# Fitting an antibody Fv to a bacterial cupin

An arginine, long and positively charged, stood on a strand of the target, a cupin from Aquificota. The site around it mixed aromatic and other hydrophobic side chains with glutamates on nearby loops.

Target sequence: MAQVVSTQEREFSPLSPTKKVLLNQEGLRSILFCLKEGQRIPLHTSPYRVITLVLSGRGMFFLGSEENSVELKEGDYVFYERQEPHGFYALEDMVVLAFVF

Starting antibody Fv: VH: QVQLVQSGAEVKKPGASVKVSCKASGYKFLFNSLHWVRQAPGQGLEWVGWINARSGKTFYAQKFRGRVTMTRDTSISTAYMELSRLRSDDTAVYYCARLDYPYDDDGNSRSPWGRGTLVTVSS VL: QAVLTQPPSVSGAPGQRVTISCTGSSSNKDIFDSIHWYQQLPGTAPKLLIYEGDKRPSGVPDRFSGSKSGTSASLAITGLQAEDEADYYCQSIDKKLDALVFGGGTQLTVL

Here is the predicted structure of the unmutated complex.
């Protein structure tokens, strides 16, 4: 059955990113991240594929390493393969929607 | 290899100032913030504040506002903490630290701390 | 500012299980963002032991575990070893004051 999910409840923390699981089904999660300028999700790996979509703001998205990063802004997304190192850094207050599948 | 190398021990008199340095290597300095945490002899950990290496924005614990200044020099990947109007109860080891926490998996993720800088304030 | 209260000391014999509590001074979850644990061996800088209440960084033995319920958190150490003798700190964020907060620390003695 379809589920309606909102990304409108956006809570920031002053010293660390916030993370909110919006959808959690077998084989699919969606996660909302809110980052104040200068916060980051450190470089890490996952056994799942990941799409990260910028809903607002802009940031540096790590593509396998911090040295290989690109700036994404509202409306941009990136796909990561399984075990591909990824993470991101907020260049300004930023909201990111991640799908993990 | 991620490292935070701090300046050496300092002995100061009450009323003086001290400036402690923290040189970073092995990671993108501009994509990170550094925290300063102190520990008086025989006491627990006390957060002093942090600095955003890219923007230079700072945020200080209330107790230290007006006496602490945090800066950085991005050209040498170095952060600084200066504490003024020193008192005997400012005697402590001062640490710089990255307090980045892993997300879901940290096979290679670290939260490095410097070795600390002992600042002794005595008459 | 929020206060994280830990017992000043705990002790256990080798092989035993010990727990260390960390209790917030307020029941308002908006004051506590995440609970983390640090181990400080004598004469060394603190080292991250548990993050986000129950997650272990790579290299930390699985005999260390964490849990969180409401404004309280707990660190458990099973199979206690002599090298576990250290100070342990919990840490969180006071969201209202924009301040990082450490607990007072717990000295673990292995008998």
């Amino acid at each position: 059955m379809a589920q309606v999910v909102s990304t409108q409840e956006r809570e920031f923390s002053p010293l660390s990113p916030t993370k909110k699981v919006l959808l959690n089904q077998e084989g699919l999660r969606s996660i909302l991240f809110c980052l104040k300028e200068g916060q980051r999700i450190p470089l890490h790996t996952s056994p799942y594929r990941v799409i990260t979509l910028v809903l607002s703001g802009r940031g540096m998205f790590f593509l396998g390493s911090e040295e290989n990063s690109v700036e994404l802004k509202e409306g941009d997304y990136v796909f990561y393969e399984r075990q591909e190192p990824h993470g991101f850094y907020a260049l300004e207050d930023m909201v990111v929607l991640a799908f993990v599948f | 290899q991620v490292q935070l190398v701090q300046s050496g021990a300092e002995v100061k008199k009450p009323g003086a100032s001290v400036k402690v340095s923290c040189k970073a290597s092995g990671y993108k300095f501009l994509f990170n913030s550094l925290h300063w945490v102190r520990q008086a002899p025989g006491q627990g950990l006390e957060w002093v504040g942090w600095i955003n290496a890219r923007s230079g924005k700072t945020f200080y614990a209330q107790k230290f506002r007006g006496r602490v200044t945090m800066t950085r020099d991005t050209s040498i990947s170095t952060a600084y903490m200066e504490l003024s109007r020193l008192r005997s109860d400012d005697t402590a080891v001062y640490y710089c630290a990255r307090l980045d926490y892993p997300y879901d998996d940290d096979g290679n993720s670290r939260s490095p701390w410097g070795r600390g800088t002992l600042v002794t304030v005595s008459s | 500012q929020a206060v994280l209260t830990q017992p000043p000391s705990v002790s256990g014999a080798p092989g035993q299980r010990v727990t260390i509590s960390c209790t917030g001074s307020s029941s308002n979850k908006d004051i506590f963002d995440s609970i983390h644990w640090y181990q400080q061996l004598p004469g060394t800088a603190p080292k991250l032991l548990i993050y986000e209440g129950d997650k272990r960084p790579s290299g930390v033995p699985d005999r260390f575990s964490g849990s969180k319920s409401g404004t309280s958190a707990s660190l458990a150490i099973t199979g206690l070893q002599a090298e576990d003798e250290a100070d342990y700190y919990c840490q969180s964020i006071d969201k209202k004051l924009d301040a990082l907060v450490f607990g007072g620390g717990t000295q673990l003695t292995v008998l």

All structures here were predicted, and every outcome was computed from their interfaces rather than measured. Antibody residues are labelled heavy or light and numbered sequentially along each chain. Each trial was compared with the baseline, the best design up to that point.

## Trial 1

Methionine went in place of heavy Phe31, lysine in place of heavy Ser55, and tryptophan in place of light Ala99. The phenylalanine, in CDR-H1, had nestled against target Met60, Phe62, Glu66 and Tyr89, while the serine grazed target Glu37 and the alanine target Leu15.

Computed binding went down sharply. No reliable pose emerged, so the lost aromatic packing was only a suspect among three changes.

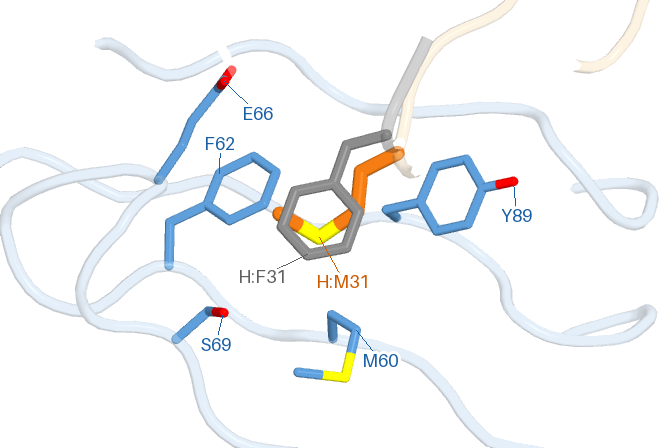
Methionine (orange) in place of heavy Phe31 (gray), with target Met60, Phe62, Glu66 and Tyr89 in blue. These views use one predicted model apiece and draw its polar contacts as dashes; some don't hold up in repeat predictions, and the text doesn't count them.

## Trial 2

This trial combined methionine in place of heavy Phe31 with glutamate in place of heavy Ser109 and serine in place of light Asp33. The ring had lain against target Phe62 and its neighbours, and the CDR-L1 aspartate had hydrogen-bonded to target Ser13 and Ser16. Heavy Ser109 had no lasting contact.

The variant was expected to be a much weaker binder, and its placement was uncertain. Two losses now shared the methionine, though neither isolated it.

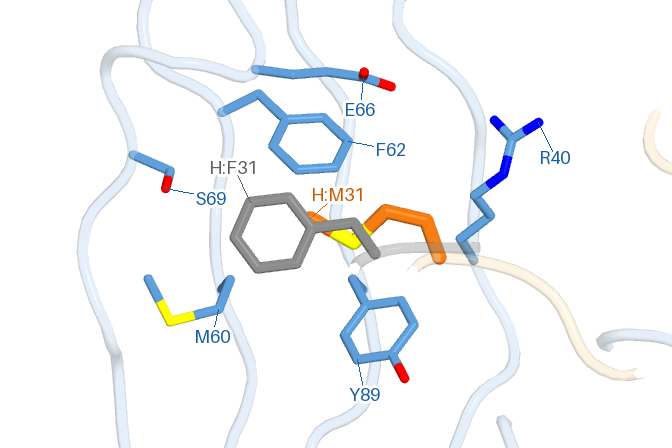
Methionine in place of heavy Phe31, beside target Arg40, Met60, Phe62 and Tyr89.

## Trial 3

The substitutions were arginine in place of heavy Trp50 and valine in place of light Lys95. The CDR-H2 tryptophan had no consistent target partner, and the CDR-L3 lysine only brushed target Ser13 and Pro14.

The predicted effect was strongly negative, with no dependable pose. The old contacts did not explain the loss.

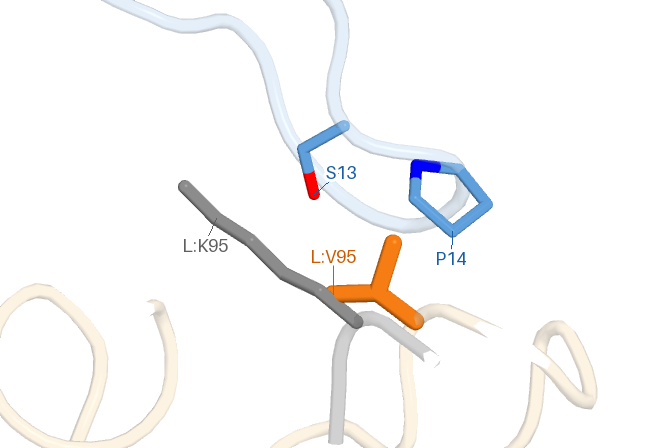
Valine in place of light Lys95, near target Ser13 and Pro14.

## Trial 4

Phenylalanine was tried in place of heavy Leu30, with serine in place of heavy Asp100. The leucine had skimmed target Tyr89, and the aspartate, in CDR-H3, had formed a salt bridge with target Arg40.

Computed binding fell steeply, and the complex could not be modelled with confidence. Serine carries no charge to pair with an arginine, which may have contributed.

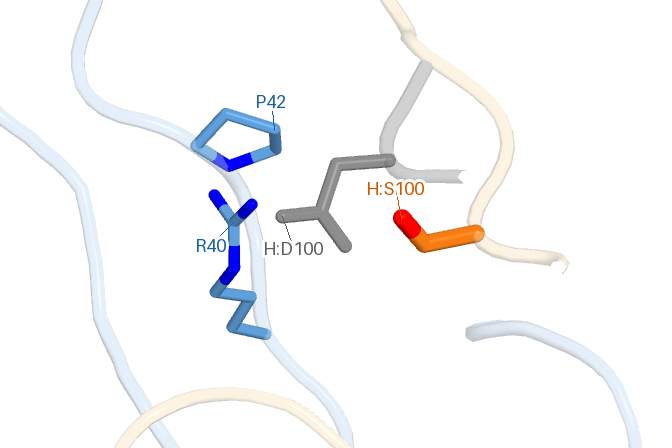
Serine in place of heavy Asp100, with target Arg40 and Pro42.

## Trial 5

The heavy chain received arginine in place of Tyr27 and tyrosine in place of both Trp50 and Asp100. The first had lightly touched target Glu66, the second had no regular contact, and the third had paired with target Arg40.

A far weaker binder was predicted, in no settled orientation. Removing the acid beside target Arg40 was again a plausible cause, inseparable from the other changes.

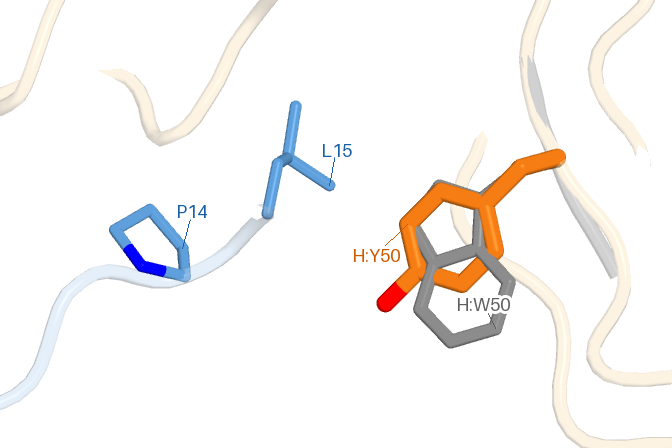
Tyrosine in place of heavy Trp50, overlaid on the baseline pose near target Pro14 and Leu15.

## Trial 6

Glutamate went in place of heavy Asn32, and aspartate in place of heavy Tyr103. The asparagine had hydrogen-bonded to target Arg40, while the CDR-H3 tyrosine had rested against target Lys19, Phe33, Ile41 and His44.

The predicted effect was large and negative. No trustworthy contacts could be read, but a short, charged aspartate would probably cover that partly hydrophobic surface poorly.

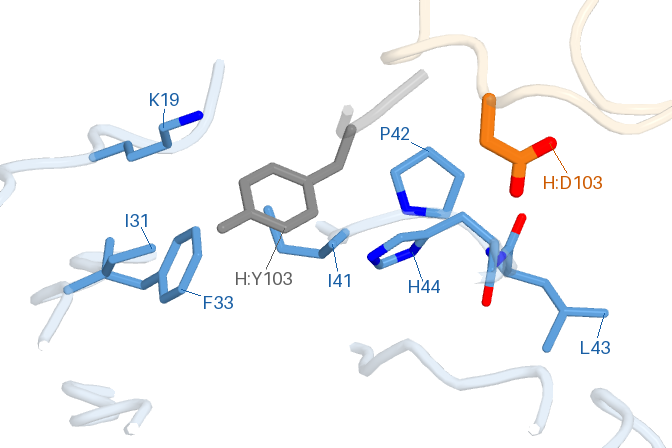
Aspartate in place of heavy Tyr103, overlaid on the baseline pose with target Lys19, Phe33, Ile41 and His44.

## Trial 7

Next came histidine in place of heavy Lys57 and phenylalanine in place of light Ile93. The CDR-H2 lysine had made a salt bridge with target Glu37, and the CDR-L3 isoleucine had leaned on target Leu15.

Computed binding dropped a long way, leaving the starting design as the baseline. The pose was unresolved; a lost charge pair or crowding by the larger ring could have been responsible.

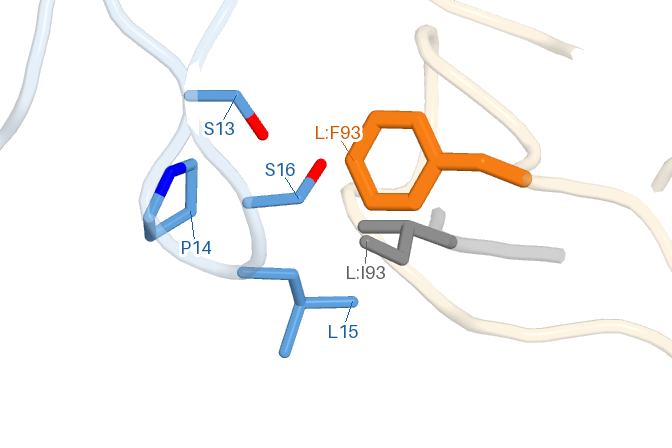
Phenylalanine in place of light Ile93, beside target Ser13, Pro14, Leu15 and Ser16.

## Trial 8

The only substitution was tyrosine in place of heavy Asn32, the CDR-H1 residue that had lain against target Arg40 and hydrogen-bonded to it.

Computed binding went up, and this variant became the baseline. The tyrosine still packed against target Arg40 but also reached target Glu66, touching it and forming a hydrogen bond. A broad ring with a polar tip probably suited the position because it could engage both residues. Elsewhere, heavy Trp47 lost contact with target Leu15, and light Lys55 no longer sat near target Lys19, perhaps easing a repulsion.

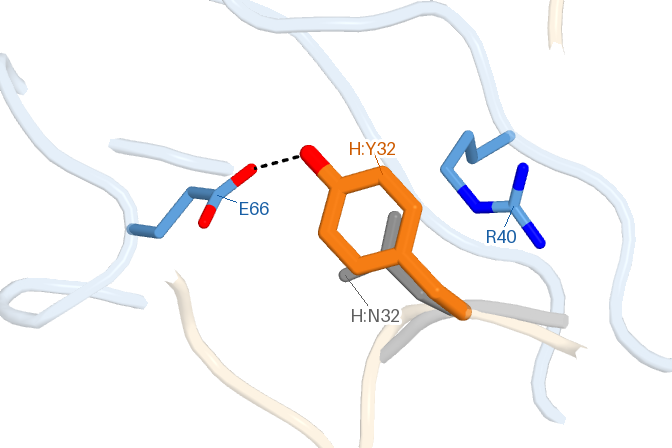
Tyrosine in place of heavy Asn32, with target Arg40 and Glu66.

## Trial 9

Tyrosine was put in place of heavy Lys57, methionine in place of heavy Tyr103, and valine in place of light Leu100. On the target, the lysine had paired with Glu37, the old tyrosine had covered Lys19, Phe33 and Ile41, and the leucine had met Leu15.

This design was expected to be a much weaker binder and had no convincing pose. Giving up a salt bridge and a ring together may have loosened several parts of the interface.

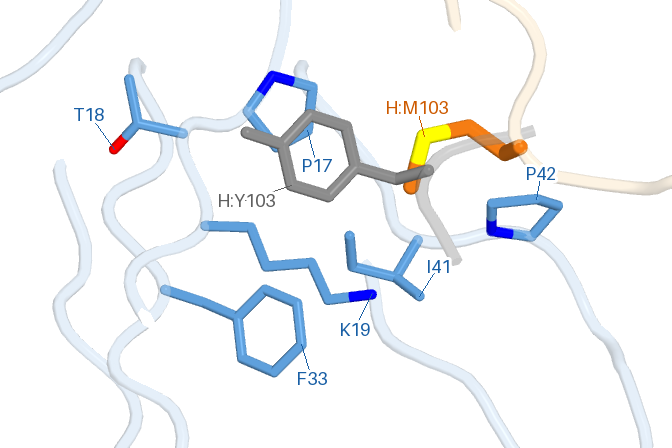
Methionine in place of heavy Tyr103, near target Lys19, Phe33 and Ile41.

## Trial 10

This variant carried leucine in place of heavy Asp106, arginine in place of light Asp33, and glycine in place of light Leu100. Heavy Asp106, in CDR-H3, had touched target His44 and hydrogen-bonded to the backbone of target Thr45. Light Asp33 had bonded to target Ser13, and light Leu100 had packed against target Leu15.

The predicted effect was heavily negative, and the binding mode unclear. A leucine side chain cannot hydrogen-bond and glycine offers little to pack, so either could have mattered, as could the reversed charge.

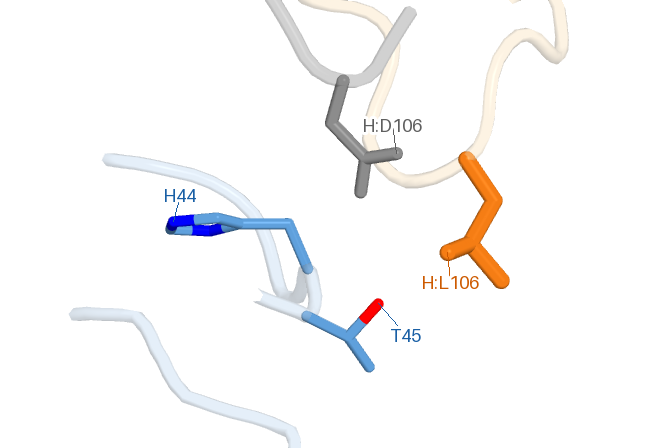
Leucine in place of heavy Asp106, superimposed on the baseline pose by target His44 and Thr45.

## Trial 11

Phenylalanine went in place of heavy Arg54, and leucine in place of heavy Tyr103. The CDR-H2 arginine had stretched along target Tyr89 and Leu91, and the tyrosine across target Lys19, Phe33 and Ile41.

Computed binding went down markedly, without a reliable structure to inspect. Three non-aromatic replacements for heavy Tyr103 had now accompanied large losses, suggesting a preference for a ring, although none was tested alone.

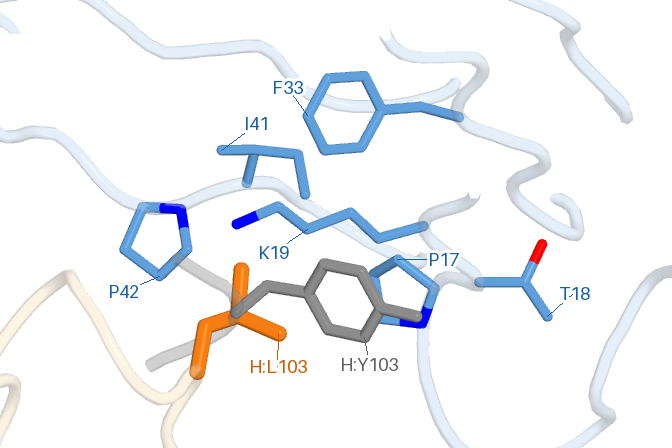
Leucine in place of heavy Tyr103, with target Lys19, Phe33 and Ile41.

## Trial 12

The heavy chain took isoleucine in place of Phe31 and histidine in place of Asp106. Besides its ring contacts, the phenylalanine had a backbone hydrogen bond to target Arg40 in this baseline. The aspartate had engaged target His44 and Thr45.

The prediction was for far weaker binding, with the pose in doubt. Branched isoleucine may have been a poor match for a flat ring, or histidine may have disrupted the bond to target Thr45.

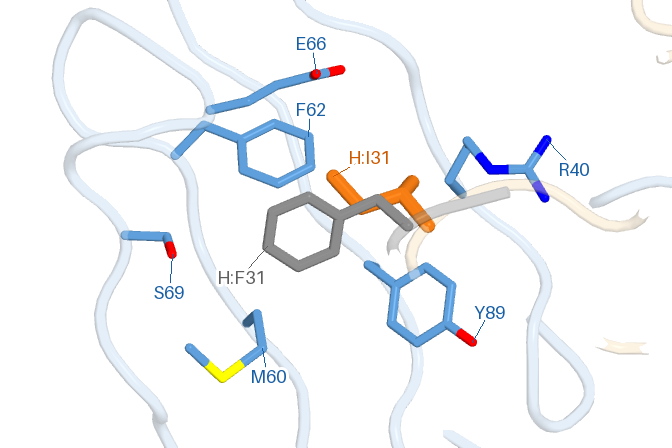
Isoleucine in place of heavy Phe31, overlaid on the baseline pose with target Arg40, Met60, Phe62 and Tyr89.

## Trial 13

The substitutions were valine in place of heavy Lys28, aspartate in place of heavy Ser33, and glutamate in place of heavy Asp100. In CDR-H1, the lysine had rested on target Glu66 and Glu67, and the serine had grazed target Gly38 and Arg40. Heavy Asp100 by now barely reached that arginine.

The predicted effect was positive, and all three substitutions entered the baseline. Heavy Asp33 and Glu100 each formed a salt bridge with target Arg40, the glutamate presumably helped by its extra methylene. Heavy Val28 kept the lysine's packing and added a backbone hydrogen bond to target Glu66. The paired acids offered a likely explanation, but no single change could be credited.

Other contacts moved too. Heavy Arg54 gained a salt bridge with target Glu37 and a hydrogen bond to the backbone of target Leu91, and heavy Asp104 paired with target Lys19. Heavy Tyr103 left that lysine, and heavy Trp50 lost a contact it had acquired with target Leu15.

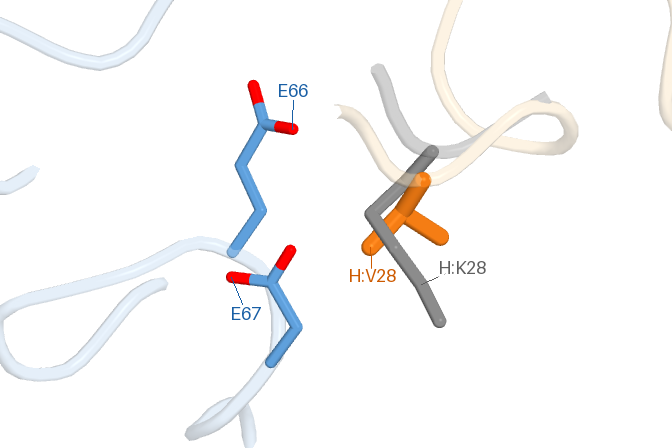
Valine in place of heavy Lys28, beside target Glu66 and Glu67.

## Trial 14

Lysine was tried in place of heavy Phe31, whose ring had lain against target Met60, Phe62, Glu66 and Tyr89.

Computed binding plunged, and no credible pose remained. This single substitution showed that the position itself mattered. Despite the nearby glutamate, a flexible, charged chain apparently could not replace a ring on this largely hydrophobic patch.

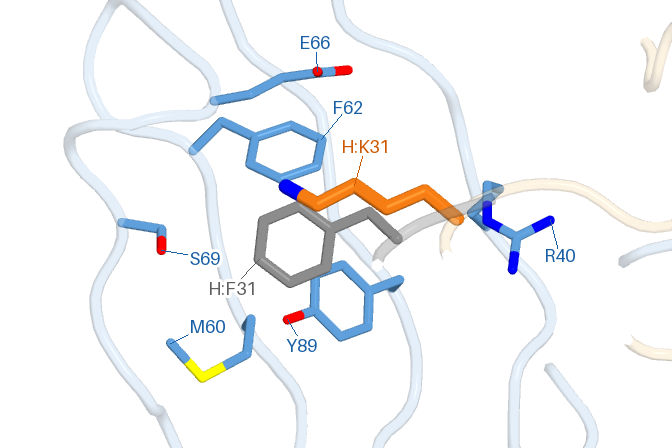
Lysine in place of heavy Phe31, among target Met60, Phe62, Glu66 and Tyr89.

## Trial 15

Isoleucine went in place of heavy Leu34, and phenylalanine in place of heavy Tyr103. The leucine had no persistent target contact, while the tyrosine had covered target Phe33, Ile41 and His44.

The variant was expected to be a stronger binder, and both changes were carried forward. Heavy Phe103 kept those contacts and added target Pro42, although heavy Lys57 lost its salt bridge with target Glu37. Keeping the ring without its hydroxyl may have suited this mostly nonpolar surface. Heavy Ile34 made no steady contact either, but an indirect contribution could not be excluded.

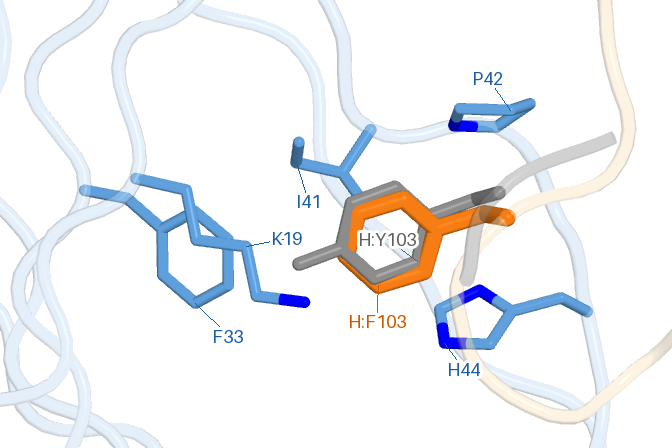
Phenylalanine in place of heavy Tyr103, with target Phe33, Ile41, Pro42 and His44.

## Trial 16

This trial put tyrosine in place of heavy Phe31, which had packed against target Met60, Phe62, Glu66 and Tyr89 and bonded through its backbone to target Arg40.

Computed binding was essentially unchanged, so the baseline kept phenylalanine. The tyrosine preserved those contacts and hydrogen-bonded to target Ser69, while heavy Arg110 gained a salt bridge with target Glu66. The ring seemed to be what counted, and the new polar contacts may only have repaid the cost of shedding water.

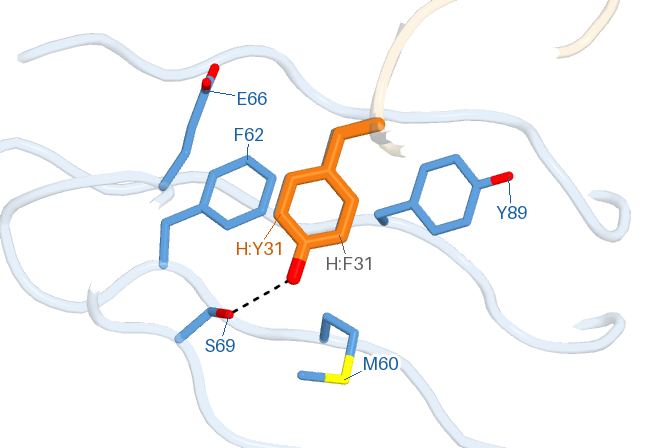
Tyrosine in place of heavy Phe31, near target Met60, Phe62, Ser69 and Tyr89.

## Trial 17

The heavy chain received glycine in place of Asp33, threonine in place of Tyr101, and isoleucine in place of Asp106. On the target, the first had paired with Arg40, the second had brushed Pro42, and the third had held His44 and the backbone of Thr45.

The predicted effect was strongly negative, and the pose shifted. Heavy Gly33 scarcely reached target Arg40, heavy Thr101 still only brushed target Pro42, and heavy Ile106 touched target His44 without the neighbouring hydrogen bond. Target Leu15 exchanged light Asp98 for heavy Trp47 and light Leu100, and heavy Phe103 met target Lys19. The new packing apparently did not make up for the two lost polar links.

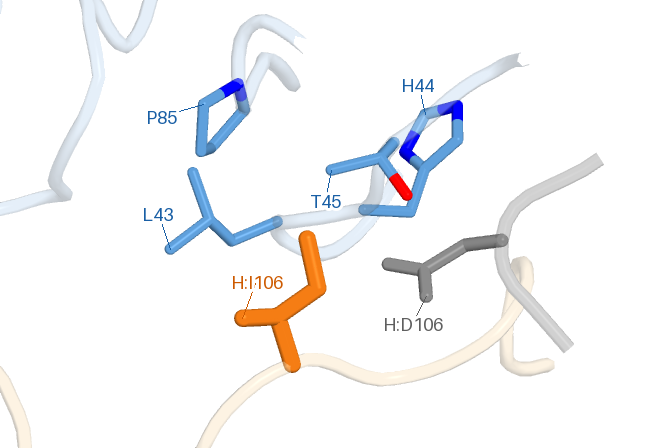
Isoleucine in place of heavy Asp106, with the baseline overlaid on the new pose near target Leu43, His44 and Thr45.

## What this target wanted from a binder

The best design came from trial 15 and was expected to be a far stronger binder than the start. It carried heavy Val28, Tyr32, Asp33, Ile34, Glu100 and Phe103, with the light chain unchanged, and its interface was modelled with confidence.

Final design: VH: QVQLVQSGAEVKKPGASVKVSCKASGYVFLFYDIHWVRQAPGQGLEWVGWINARSGKTFYAQKFRGRVTMTRDTSISTAYMELSRLRSDDTAVYYCARLEYPFDDDGNSRSPWGRGTLVTVSS VL: QAVLTQPPSVSGAPGQRVTISCTGSSSNKDIFDSIHWYQQLPGTAPKLLIYEGDKRPSGVPDRFSGSKSGTSASLAITGLQAEDEADYYCQSIDKKLDALVFGGGTQLTVL

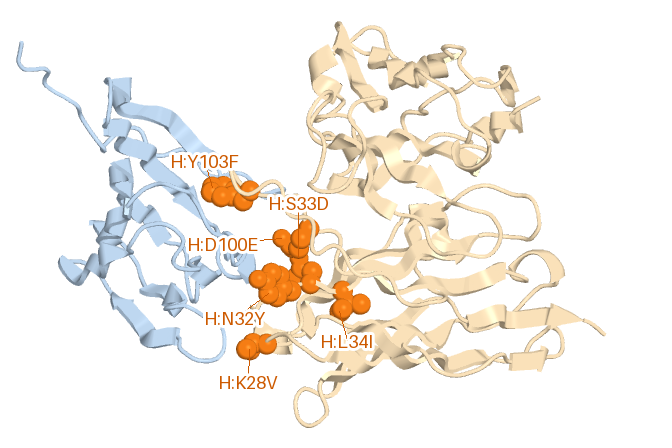
The final complex, with the target pale blue, the binder pale orange, and side chains that differ from the start as orange spheres.

The predictions favored surrounding target Arg40 with acids at heavy positions 33 and 100, a backbone hydrogen bond from heavy 31, and a tyrosine at heavy 32 that also reached target Glu66. They favored aromatic rings on two hydrophobic patches: phenylalanine or tyrosine at heavy 31 against target Met60, Phe62 and Tyr89, and phenylalanine at heavy 103 against target Phe33, Ile41 and Pro42.

The favored design also held supporting contacts that were never tested singly. Heavy Arg54 paired with target Glu37, heavy Asp104 paired with target Lys19 and Arg29, and heavy Asp106 bonded to the backbone of target Thr45. Heavy Asn52 hydrogen-bonded to target Gly38 and Tyr89, while light Ile93, Lys95 and Asp98 gathered around target Leu15.

The clearest thing to avoid was lysine at heavy 31. Less certainly, because the changes came in groups, the predictions disfavored other non-aromatic residues at heavy 31 or 103, and removal of the acids at heavy 33, 100 or 106.